Designing a minibinder against dTDP-4-dehydrorhamnose 3,5-epimerase

The binder covers a patch of strands and bordering loops on bacterial dTDP-4-dehydrorhamnose 3,5-epimerase, where aromatic side chains and prolines lie among charged residues. It is a 63-residue chain with a long N-terminal loop and two helices joined by a short loop. All structures and outcomes here are computed, so every shift in binding is a prediction rather than a measurement.

Target sequence: MKYTETPIEGAVIIELEKHEDARGFFARGFCKKEFEEHGLEHEIVQCNFSKSVKKGTLRGMHYQSPPHAEVKMVRCLNGAIYDVIVDIRKDSPTYKQWFGVKLTDKDYKMLYIPKGLAHGFQTLEENSVIFYMVTENYNQQSERGVRWNDPAFDIDWPLSVTEISEKDQAFTDYYE

Starting binder sequence: QRFARLRRLPKFSDEELDDLIDNLEDILEIFRNNDGGSSRTIERLEALLERLEDEQARRRAAQ

The two are predicted to dock like this:
């Protein structure tokens, strides 16, 4: 797989090495050995699917607090999303910065999201599906959020929001 | 406080710089073609793309 550092400290874009023929392609989607060689966490404990019916659906911004902080690895399997991370690690050289990337069912790019980042996305197509892997089990008590439109981060979103949960709209202003 | 600052630009390989430019071009196309793309947001993204392209041109001229 091809590993490209992003402007956010420790966040990595992972691309397929495609082996193509007349039938389509074969590519490795995850490799523990390669992750170890790149210093990436690889102890995957859950994998999840998320389907959003409407174009412009926004989900986020989510993280789990210590001791249940998670690494998240996100790929789009159908449609397309604008995938966004926010650095809320107070000691980070990229603290309070955000980064966005387009993930599609044409490229199968994966965003590797280290612990301590908040994650969200907006769908660019109807019936978009993401598949993501995490290094921590869901823990309700450690669930935290940052609001998608929090002025502390000033995230730019490409669409008007067409669908968003009450929970995701209700996160209070970020407090340092 | 905003879209990621390019302080790490000197650390990126030539290939990583090319990939960041491609990503930013994709982002810019998304914002231009959708209703969330204010003129200010588009201008900010265009300025960022120009800075990356200038650095790419500088590296190619040094080869």
């Amino acid at each position: 797989m091809k590993y490209t550092e992003t402007p956010i400290e420790g966040a990595v874009i992972i691309e397929l090495e495609k082996h193509e023929d007349a039938r389509g392609f074969f590519a490795r989607g995850f490799c523990k050995k390669e992750f170890e060689e790149h210093g990436l966490e690889h102890e995957i404990v859950q994998c999840n699917f998320s389907k959003s019916v409407k174009k412009g659906t926004l989900r986020g911004m989510h993280y789990q607090s210590p001791p249940h902080a998670e690494v998240k690895m996100v790929r789009c399997l159908n449609g397309a999303i604008y995938d966004v991370i926010v650095d809320i690690r107070k000691d980070s050289p990229t603290y309070k910065q955000w980064f966005g990337v387009k993930l599609t069912d044409k490229d199968y790019k994966m965003l590797y999201i280290p612990k301590g980042l908040a994650h969200g996305f907006q769908t660019l197509e109807e019936n978009s599906v993401i598949f993501y892997m995490v290094t921590e089990n869901y823990n309700q008590q450690s669930e935290r959020g940052v609001r998608w439109n929090d002025p502390a981060f000033d995230i730019d979103w490409p669409l008007s929001v067409t669908e968003i949960s009450e929970k995701d709209q209700a996160f209070t202003d970020y407090y340092e | 406080q905003r879209f990621a600052r390019l302080r790490r630009l000197p650390k990126f390989s030539d290939e990583e710089l090319d990939d960041l430019i491609d990503n930013l071009e994709d982002i810019l196309e998304i914002f231009r073609n959708n209703d969330g793309g204010s003129s200010r947001t588009i201008e900010r993204l265009e300025a960022l793309l120009e800075r990356l392209e200038d650095e790419q041109a500088r590296r190619r001229a040094a080869q």

Each trial makes one or more changes to the template, the best design so far, and is compared with it. Changes are always in the binder.

Trial 1. Problem: What does I30->A, in the first helix, do to the starting design? Solution: Predicted affinity falls sharply. Binder I30 rests against the target's K102, L124 and P158, whereas the alanine variant cannot be placed on the target with confidence. A methyl group is probably too small to fill this largely nonpolar site. The template keeps I30.

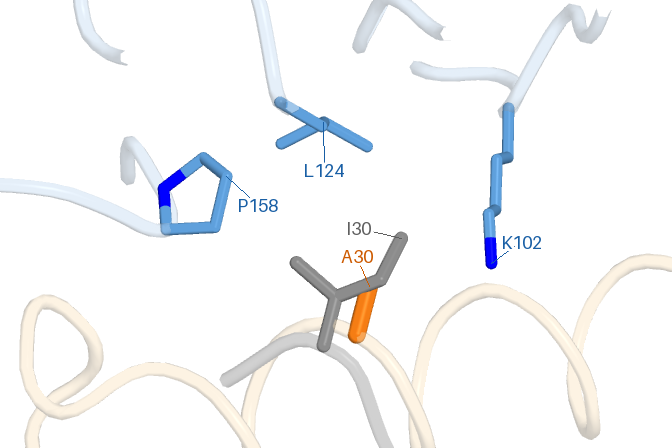
I30->A beside target K102, L124 and P158, with the old side chain gray, the new one orange and target residues blue. Dashes in these pictures mark polar contacts in a single prediction; a bond that most other predictions lack is treated as absent in the text.

Trial 2. Problem: How does R2->L, near the start of the N-terminal loop, fare? Solution: It ranks lower and is dropped. Binder R2 forms a main-chain hydrogen bond with target W98, while leucine packs against that residue instead. Binder A4 also loses its main-chain bond to W98 and its contact with target I8, and binder R5 stops packing against target Q97. The new packing apparently comes at the cost of the loop's alignment with the strand.

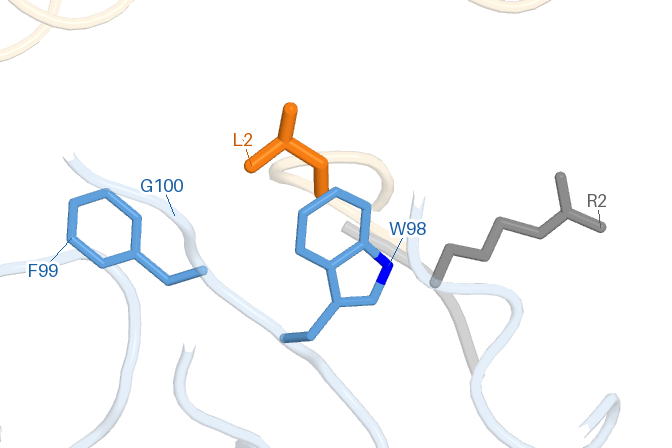
R2->L with target W98, F99 and G100, the old binder overlaid on the new pose.

Trial 3. Problem: What follows from R7->Y in the N-terminal loop together with I27->V in the first helix? Solution: The pair is expected to enhance affinity, and both changes enter the template. Binder R7 has no lasting contact, but tyrosine lies against target P7, a common partner for aromatic rings. The smaller V27 still meets target Y82. Binder F12 also reaches P7, and binder K11 gains salt bridges to target E5 and E9, although binder R2 and F3 lose their contacts with target W98. Neither change is tested alone, so the credit cannot be assigned.

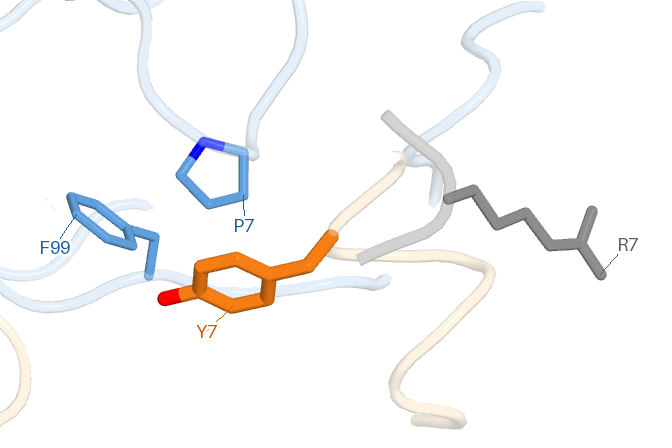
R7->Y with target P7 and F99, the old binder overlaid on the new pose.

Trial 4. Problem: What is the effect of G36->M, in the loop between the helices? Solution: The predicted effect is negative, so glycine stays. Methionine touches target P158, L159 and S160, but the main-chain hydrogen bond from binder G36 to P158 disappears. Glycine can adopt backbone angles that strain other residues, and this bond may depend on that freedom.

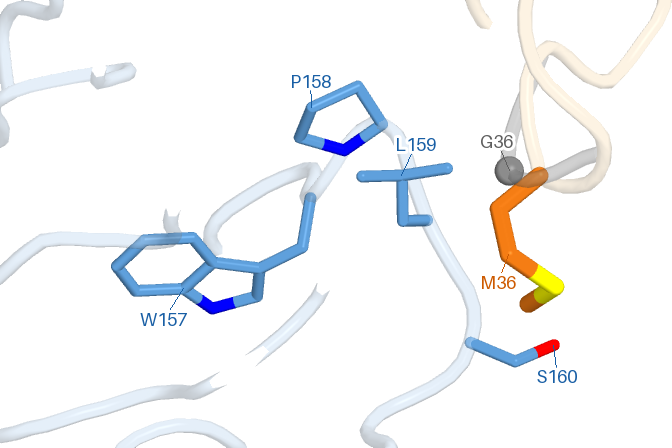
G36->M with target W157, P158, L159 and S160.

Trial 5. Problem: How does G36->A perform alongside Q56->R in the second helix? Solution: This variant is inferior by the score and is set aside. Alanine contacts target L159 but gives up the main-chain bond to P158, and binder D35 loses a hydrogen bond to target S160. Position 56 stays clear of the target with either residue. The loop is the likelier cause, though the trial does not separate the changes.

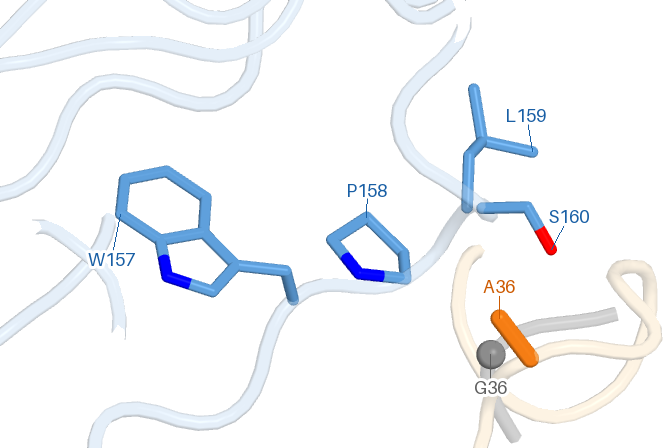
G36->A with target W157, P158, L159 and S160.

Trial 6. Problem: What happens with Q1->G, at the very tip of the chain? Solution: Predicted affinity falls, and Q1 remains. Glutamine has no persistent partner here, whereas glycine forms a main-chain hydrogen bond with target A152, and binder F3 returns to target W98. These added contacts do not explain the result.

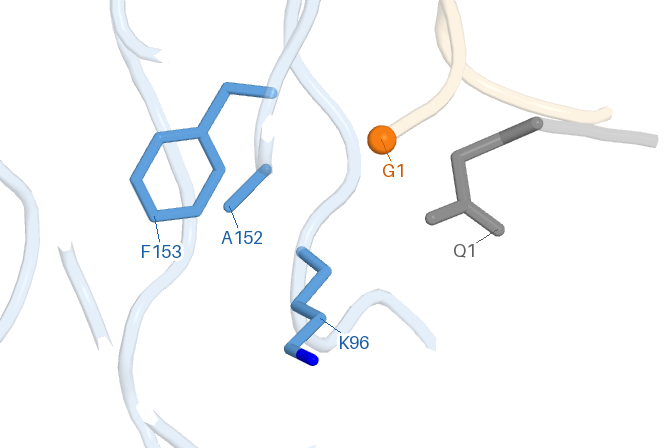
Q1->G with target K96, A152 and F153, the old binder overlaid on the new pose.

Trial 7. Problem: Where do L6->T in the N-terminal loop and N34->Y between the helices leave the design? Solution: It ranks lower, and neither is kept. Binder L6 packs against target P7 and Q97, while threonine only grazes Q97. Tyrosine at 34 extends the contact with target L159 to K55, L124 and P158, but binder N23 leaves target V101. Lost nonpolar packing at position 6 may outweigh the larger footprint, or the tyrosine may itself fit poorly.

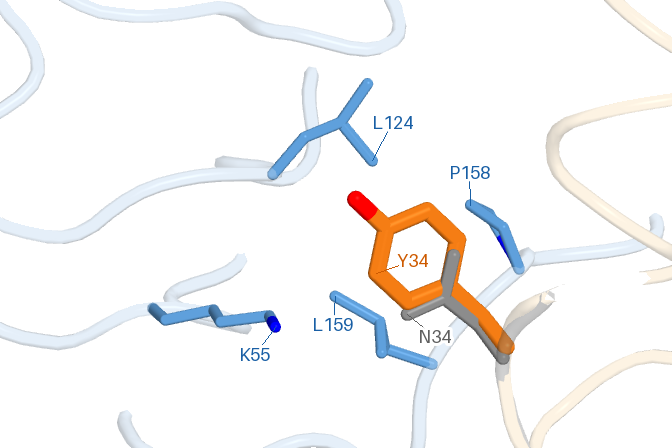
N34->Y with target K55, L124, P158 and L159.

Trial 8. Problem: What does the first helix make of I30->L? Solution: Predicted affinity is essentially unchanged, and the template retains isoleucine. Leucine keeps target L124 and P158 and trades K102 for Y82, while binder L20 and N23 slip off target P7 and V101. The site seems to accept either shape of a nonpolar side chain this size.

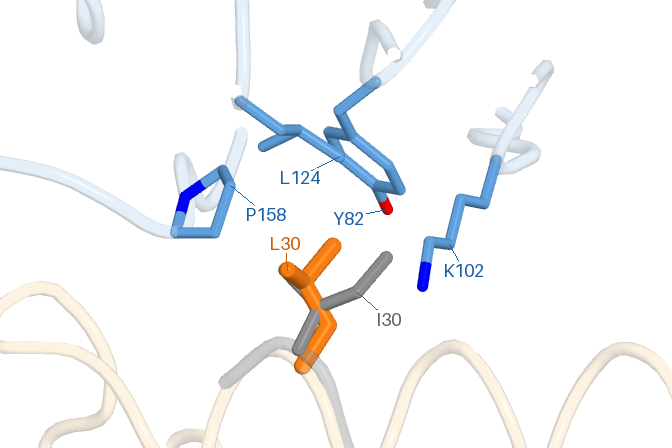
I30->L with target Y82, K102, L124 and P158.

Trial 9. Problem: And what of I30->T at the same position? Solution: It is expected to reduce affinity greatly and is discarded. Threonine still touches target L124 and P158 but no longer reaches K102. Farther away, binder K11 loses its salt bridge to target E5, and binder R2 bonds to the backbone of target A152 while nearing the like-charged K96. Threonine branches as isoleucine does but is smaller and polar. With the alanine and leucine results, this suggests that position 30 needs nonpolar bulk.

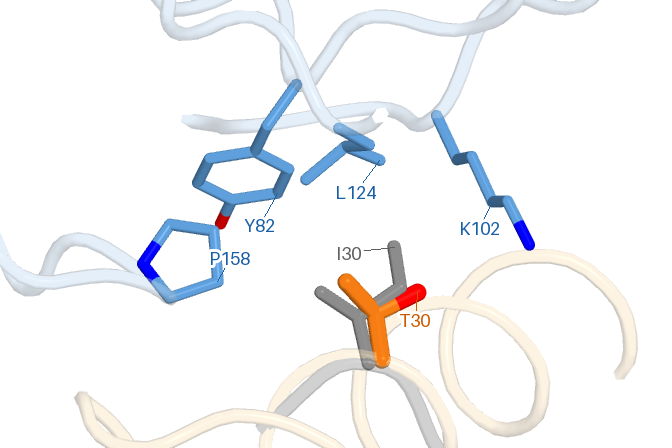
I30->T with target Y82, K102, L124 and P158.

Trial 10. Problem: What comes of pairing R5->Y in the N-terminal loop with F31->L in the first helix? Solution: The predicted effect is strongly negative, so the template stands. Binder F31 nestles among target Y82, D156, W157 and P158, but leucine ends up on F99 and V101 as the whole binder shifts. Position 5 exchanges a faint touch on target Q97 for packing and a hydrogen bond at P7. Binder K11 loses its salt bridges, though binder R40 finds target D154. Losing the ring at 31 may unseat the helix, but this pair alone cannot establish that.

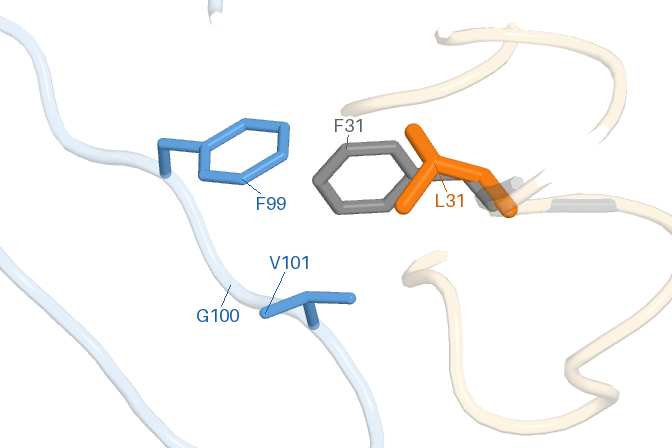
F31->L with target F99, G100 and V101, the old binder overlaid on the new pose.

Trial 11. Problem: How does the connecting loop respond to G36->E? Solution: The variant ranks lower and is not carried forward. Glutamate lies against target L159 and S160 and hydrogen-bonds to S160, yet the main-chain bond to P158 is gone, as are the bonds from binder D35 to S160. Methionine, alanine and glutamate all forfeit the P158 bond, which points to backbone geometry as what matters here.

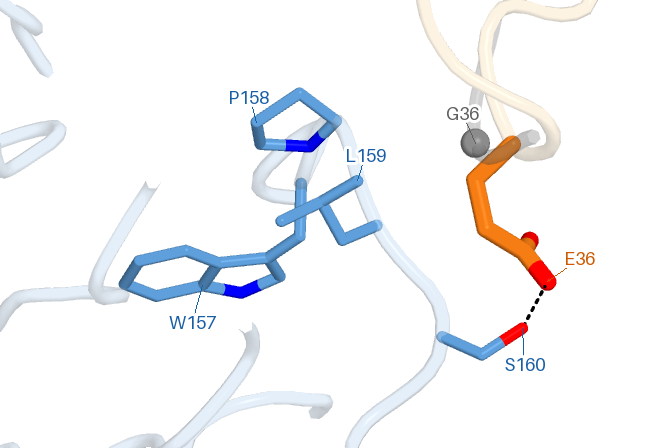
G36->E with target W157, P158, L159 and S160.

Trial 12. Problem: What do N23->L in the first helix and D35->L in the connecting loop do together? Solution: Predicted affinity falls steeply, and both are rejected. In the template, binder N23 hydrogen-bonds to the backbone of target G100 and touches V101, while binder D35 bonds to the backbone and side chain of target S160. The variant has no reliable modelled position. Leucine side chains cannot supply these bonds, a plausible cause, though either change could be responsible.

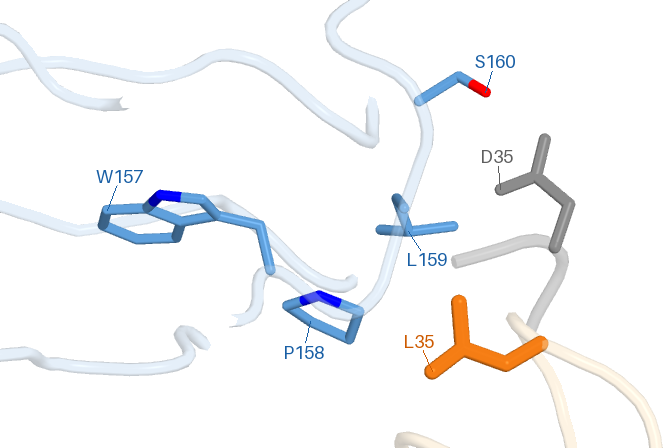
D35->L with target W157, P158, L159 and S160, the variant overlaid on the template's pose.

Trial 13. Problem: How do F12->L, before the first helix, and E15->M, within it, compare with the template? Solution: They are inferior by the score and are left behind. Binder F12 covers target E5, T6 and P7, whereas leucine merely brushes E5. Methionine preserves the packing of binder E15 against target K2 but cannot form its salt bridge. Binder K11 loses its bridges too, and renewed contacts at target W98 apparently do not compensate. The share of each change is unknown.

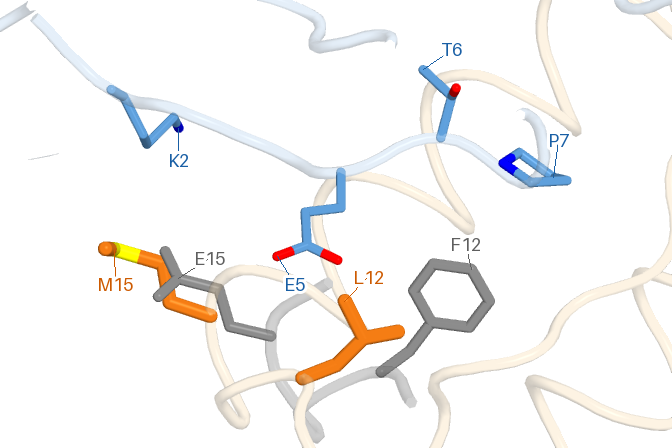
F12->L and E15->M with target K2, E5, T6 and P7.

Trial 14. Problem: What is the result of E16->S, early in the first helix? Solution: The design ranks about level with the template, which stays as it is. Binder E16 packs against target T4 and bonds to the backbone of target E5, but sits near that residue's negative charge. Serine removes the repulsion, keeps the backbone bond and adds a bond to the E5 side chain. It no longer packs against T4, however, and binder K11 loses its bridge to E5. Gains and losses may simply cancel.

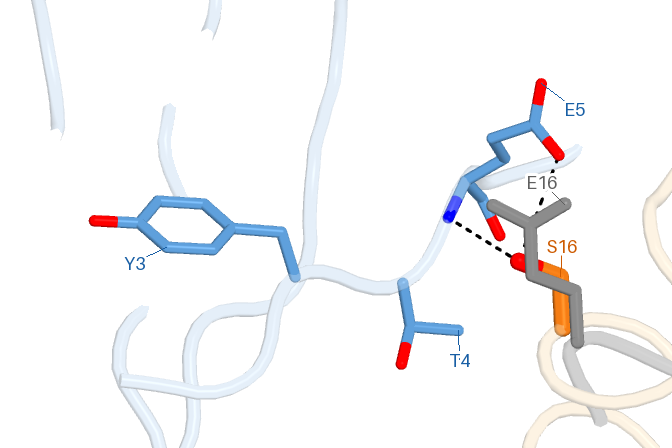
E16->S with target Y3, T4 and E5.

Trial 15. Problem: What about the neighboring changes E15->F and E16->Q in that helix? Solution: Together they are expected to reduce affinity, and neither is adopted. Phenylalanine finds no stable partner, giving up the packing and salt bridge with target K2. Glutamine sheds the charge at 16 but only skims target T4 and E5, without the backbone bond. Both positions loosen, so either may account for the decline.

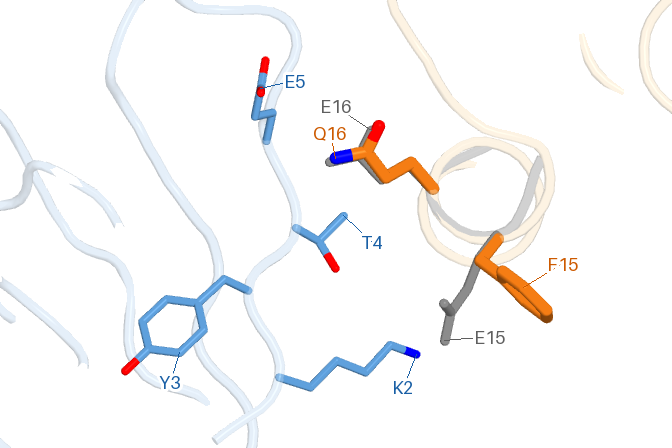
E15->F and E16->Q with target K2, Y3, T4 and E5.

Trial 16. Problem: What does F31->L do on its own? Solution: It ranks far lower, and F31 stays. Without the ring against target Y82, D156, W157 and P158, no trustworthy placement of the binder emerges. This change alone is thus enough for a loss of the kind seen in trial 10. Leucine is nonpolar too, so the site probably needs the size and flat face of an aromatic ring.

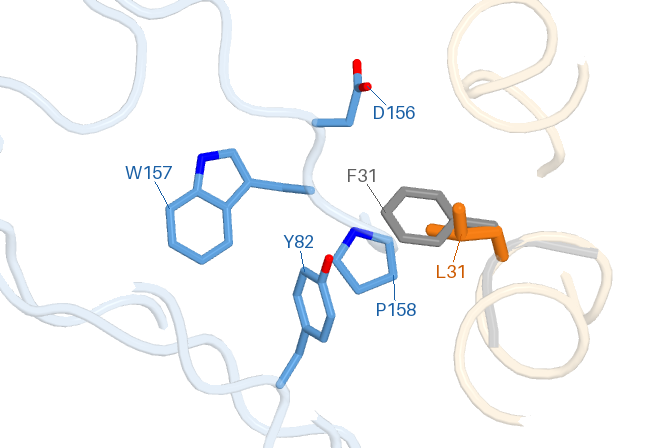
F31->L with target Y82, D156, W157 and P158, the variant overlaid on the template's pose.

Trial 17. Problem: How does E16->N fare in the first helix? Solution: Predicted affinity rises, and N16 joins the template. Asparagine packs against both target T4 and E5 and keeps the bond to the E5 backbone, with no clash of charges. Serine and glutamine are also neutral, but neither holds both the T4 packing and that bond, so fit probably matters as well as charge. The gain comes although binder E15 loses its salt bridge to target K2 and binder L20 leaves target P7.

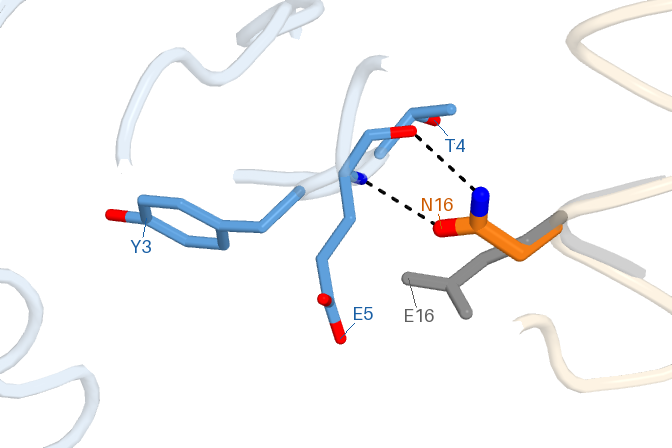
E16->N with target Y3, T4 and E5.

Trial 18. Problem: What does R2->G do in the N-terminal loop? Solution: The predicted effect is positive, and the template takes up G2. Binder R2 by now has no consistent contact, while glycine forms main-chain hydrogen bonds with target W98 and F153. Binder Q1 settles against target F153 and D154, and binder F3 against target F99, although binder K11 loses its salt bridges. Read beside the leucine of trial 2, this suggests that having no side chain lets the backbone approach the target closely.

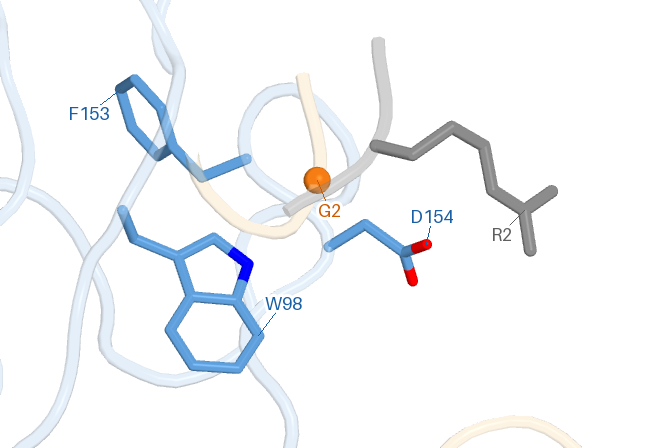
R2->G with target W98, F153 and D154.

Trial 19. Problem: What follows from L20->N and D26->W, both in the first helix? Solution: The pair is far inferior by the score and is not retained. Binder L20 packs against target P7 and F99, whereas asparagine bonds to the backbone of target E5, and binder N16 loses its own bond there. Tryptophan touches target K109 but surrenders the salt bridge that binder D26 makes with it, along with the contact at target K102. Nonpolar packing and a charge pair vanish together, and either loss could dominate.

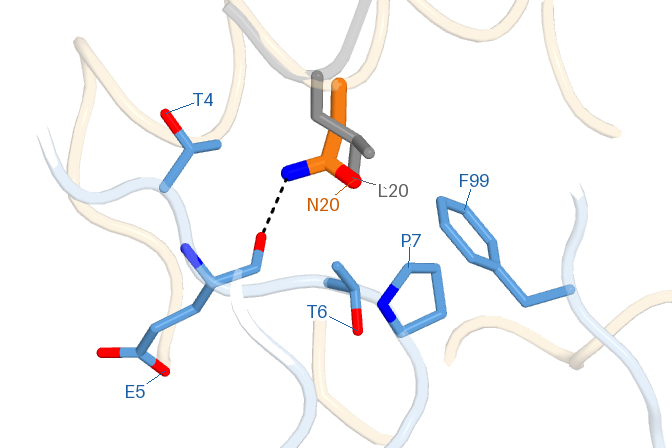
L20->N with target T4, E5, T6, P7 and F99.

The best design overall is the template from trial 18, carrying R2->G, R7->Y, E16->N and I27->V. It ranks far higher than the starting design, and its predicted interface is confident.

Final binder sequence: QGFARLYRLPKFSDENLDDLIDNLEDVLEIFRNNDGGSSRTIERLEALLERLEDEQARRRAAQ

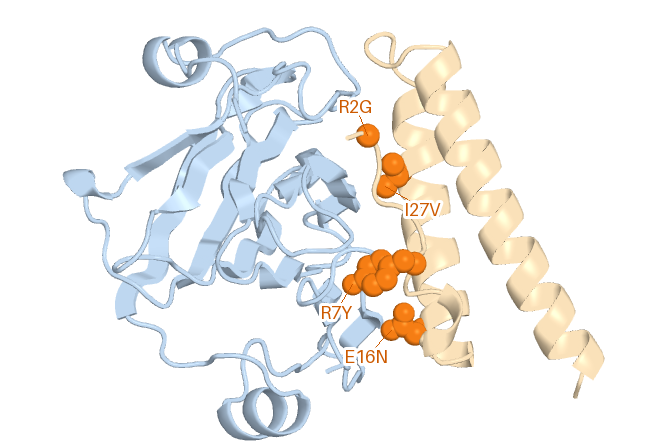
The final complex, with the target pale blue, the binder pale orange and side chains that differ from the start as orange spheres.

The predictions favor a binder anchored by nonpolar side chains on the first helix: an aromatic F31 against target Y82, D156, W157 and P158, and isoleucine or leucine at 30 against target L124 and P158. They also favor glycine at binder positions 2 and 36, where the main chain bonds to target W98 and F153 and to target P158, respectively. At binder position 16, they prefer a neutral asparagine that fits against target T4 and E5.

Evidence from paired changes is less certain. It supports Y7 with V27, which in the final model lie against target P93 and T94 and against target Y82 and V101, respectively. It also suggests keeping nonpolar L6, F12 and L20 around target T6, P7 and F99, polar N23 and D35, and acidic D26 near target K109.

The predictions weigh against shrinking binder position 30, removing the ring at 31 or adding a side chain at 36. Extra contacts are no guide by themselves, especially when they displace a main-chain hydrogen bond.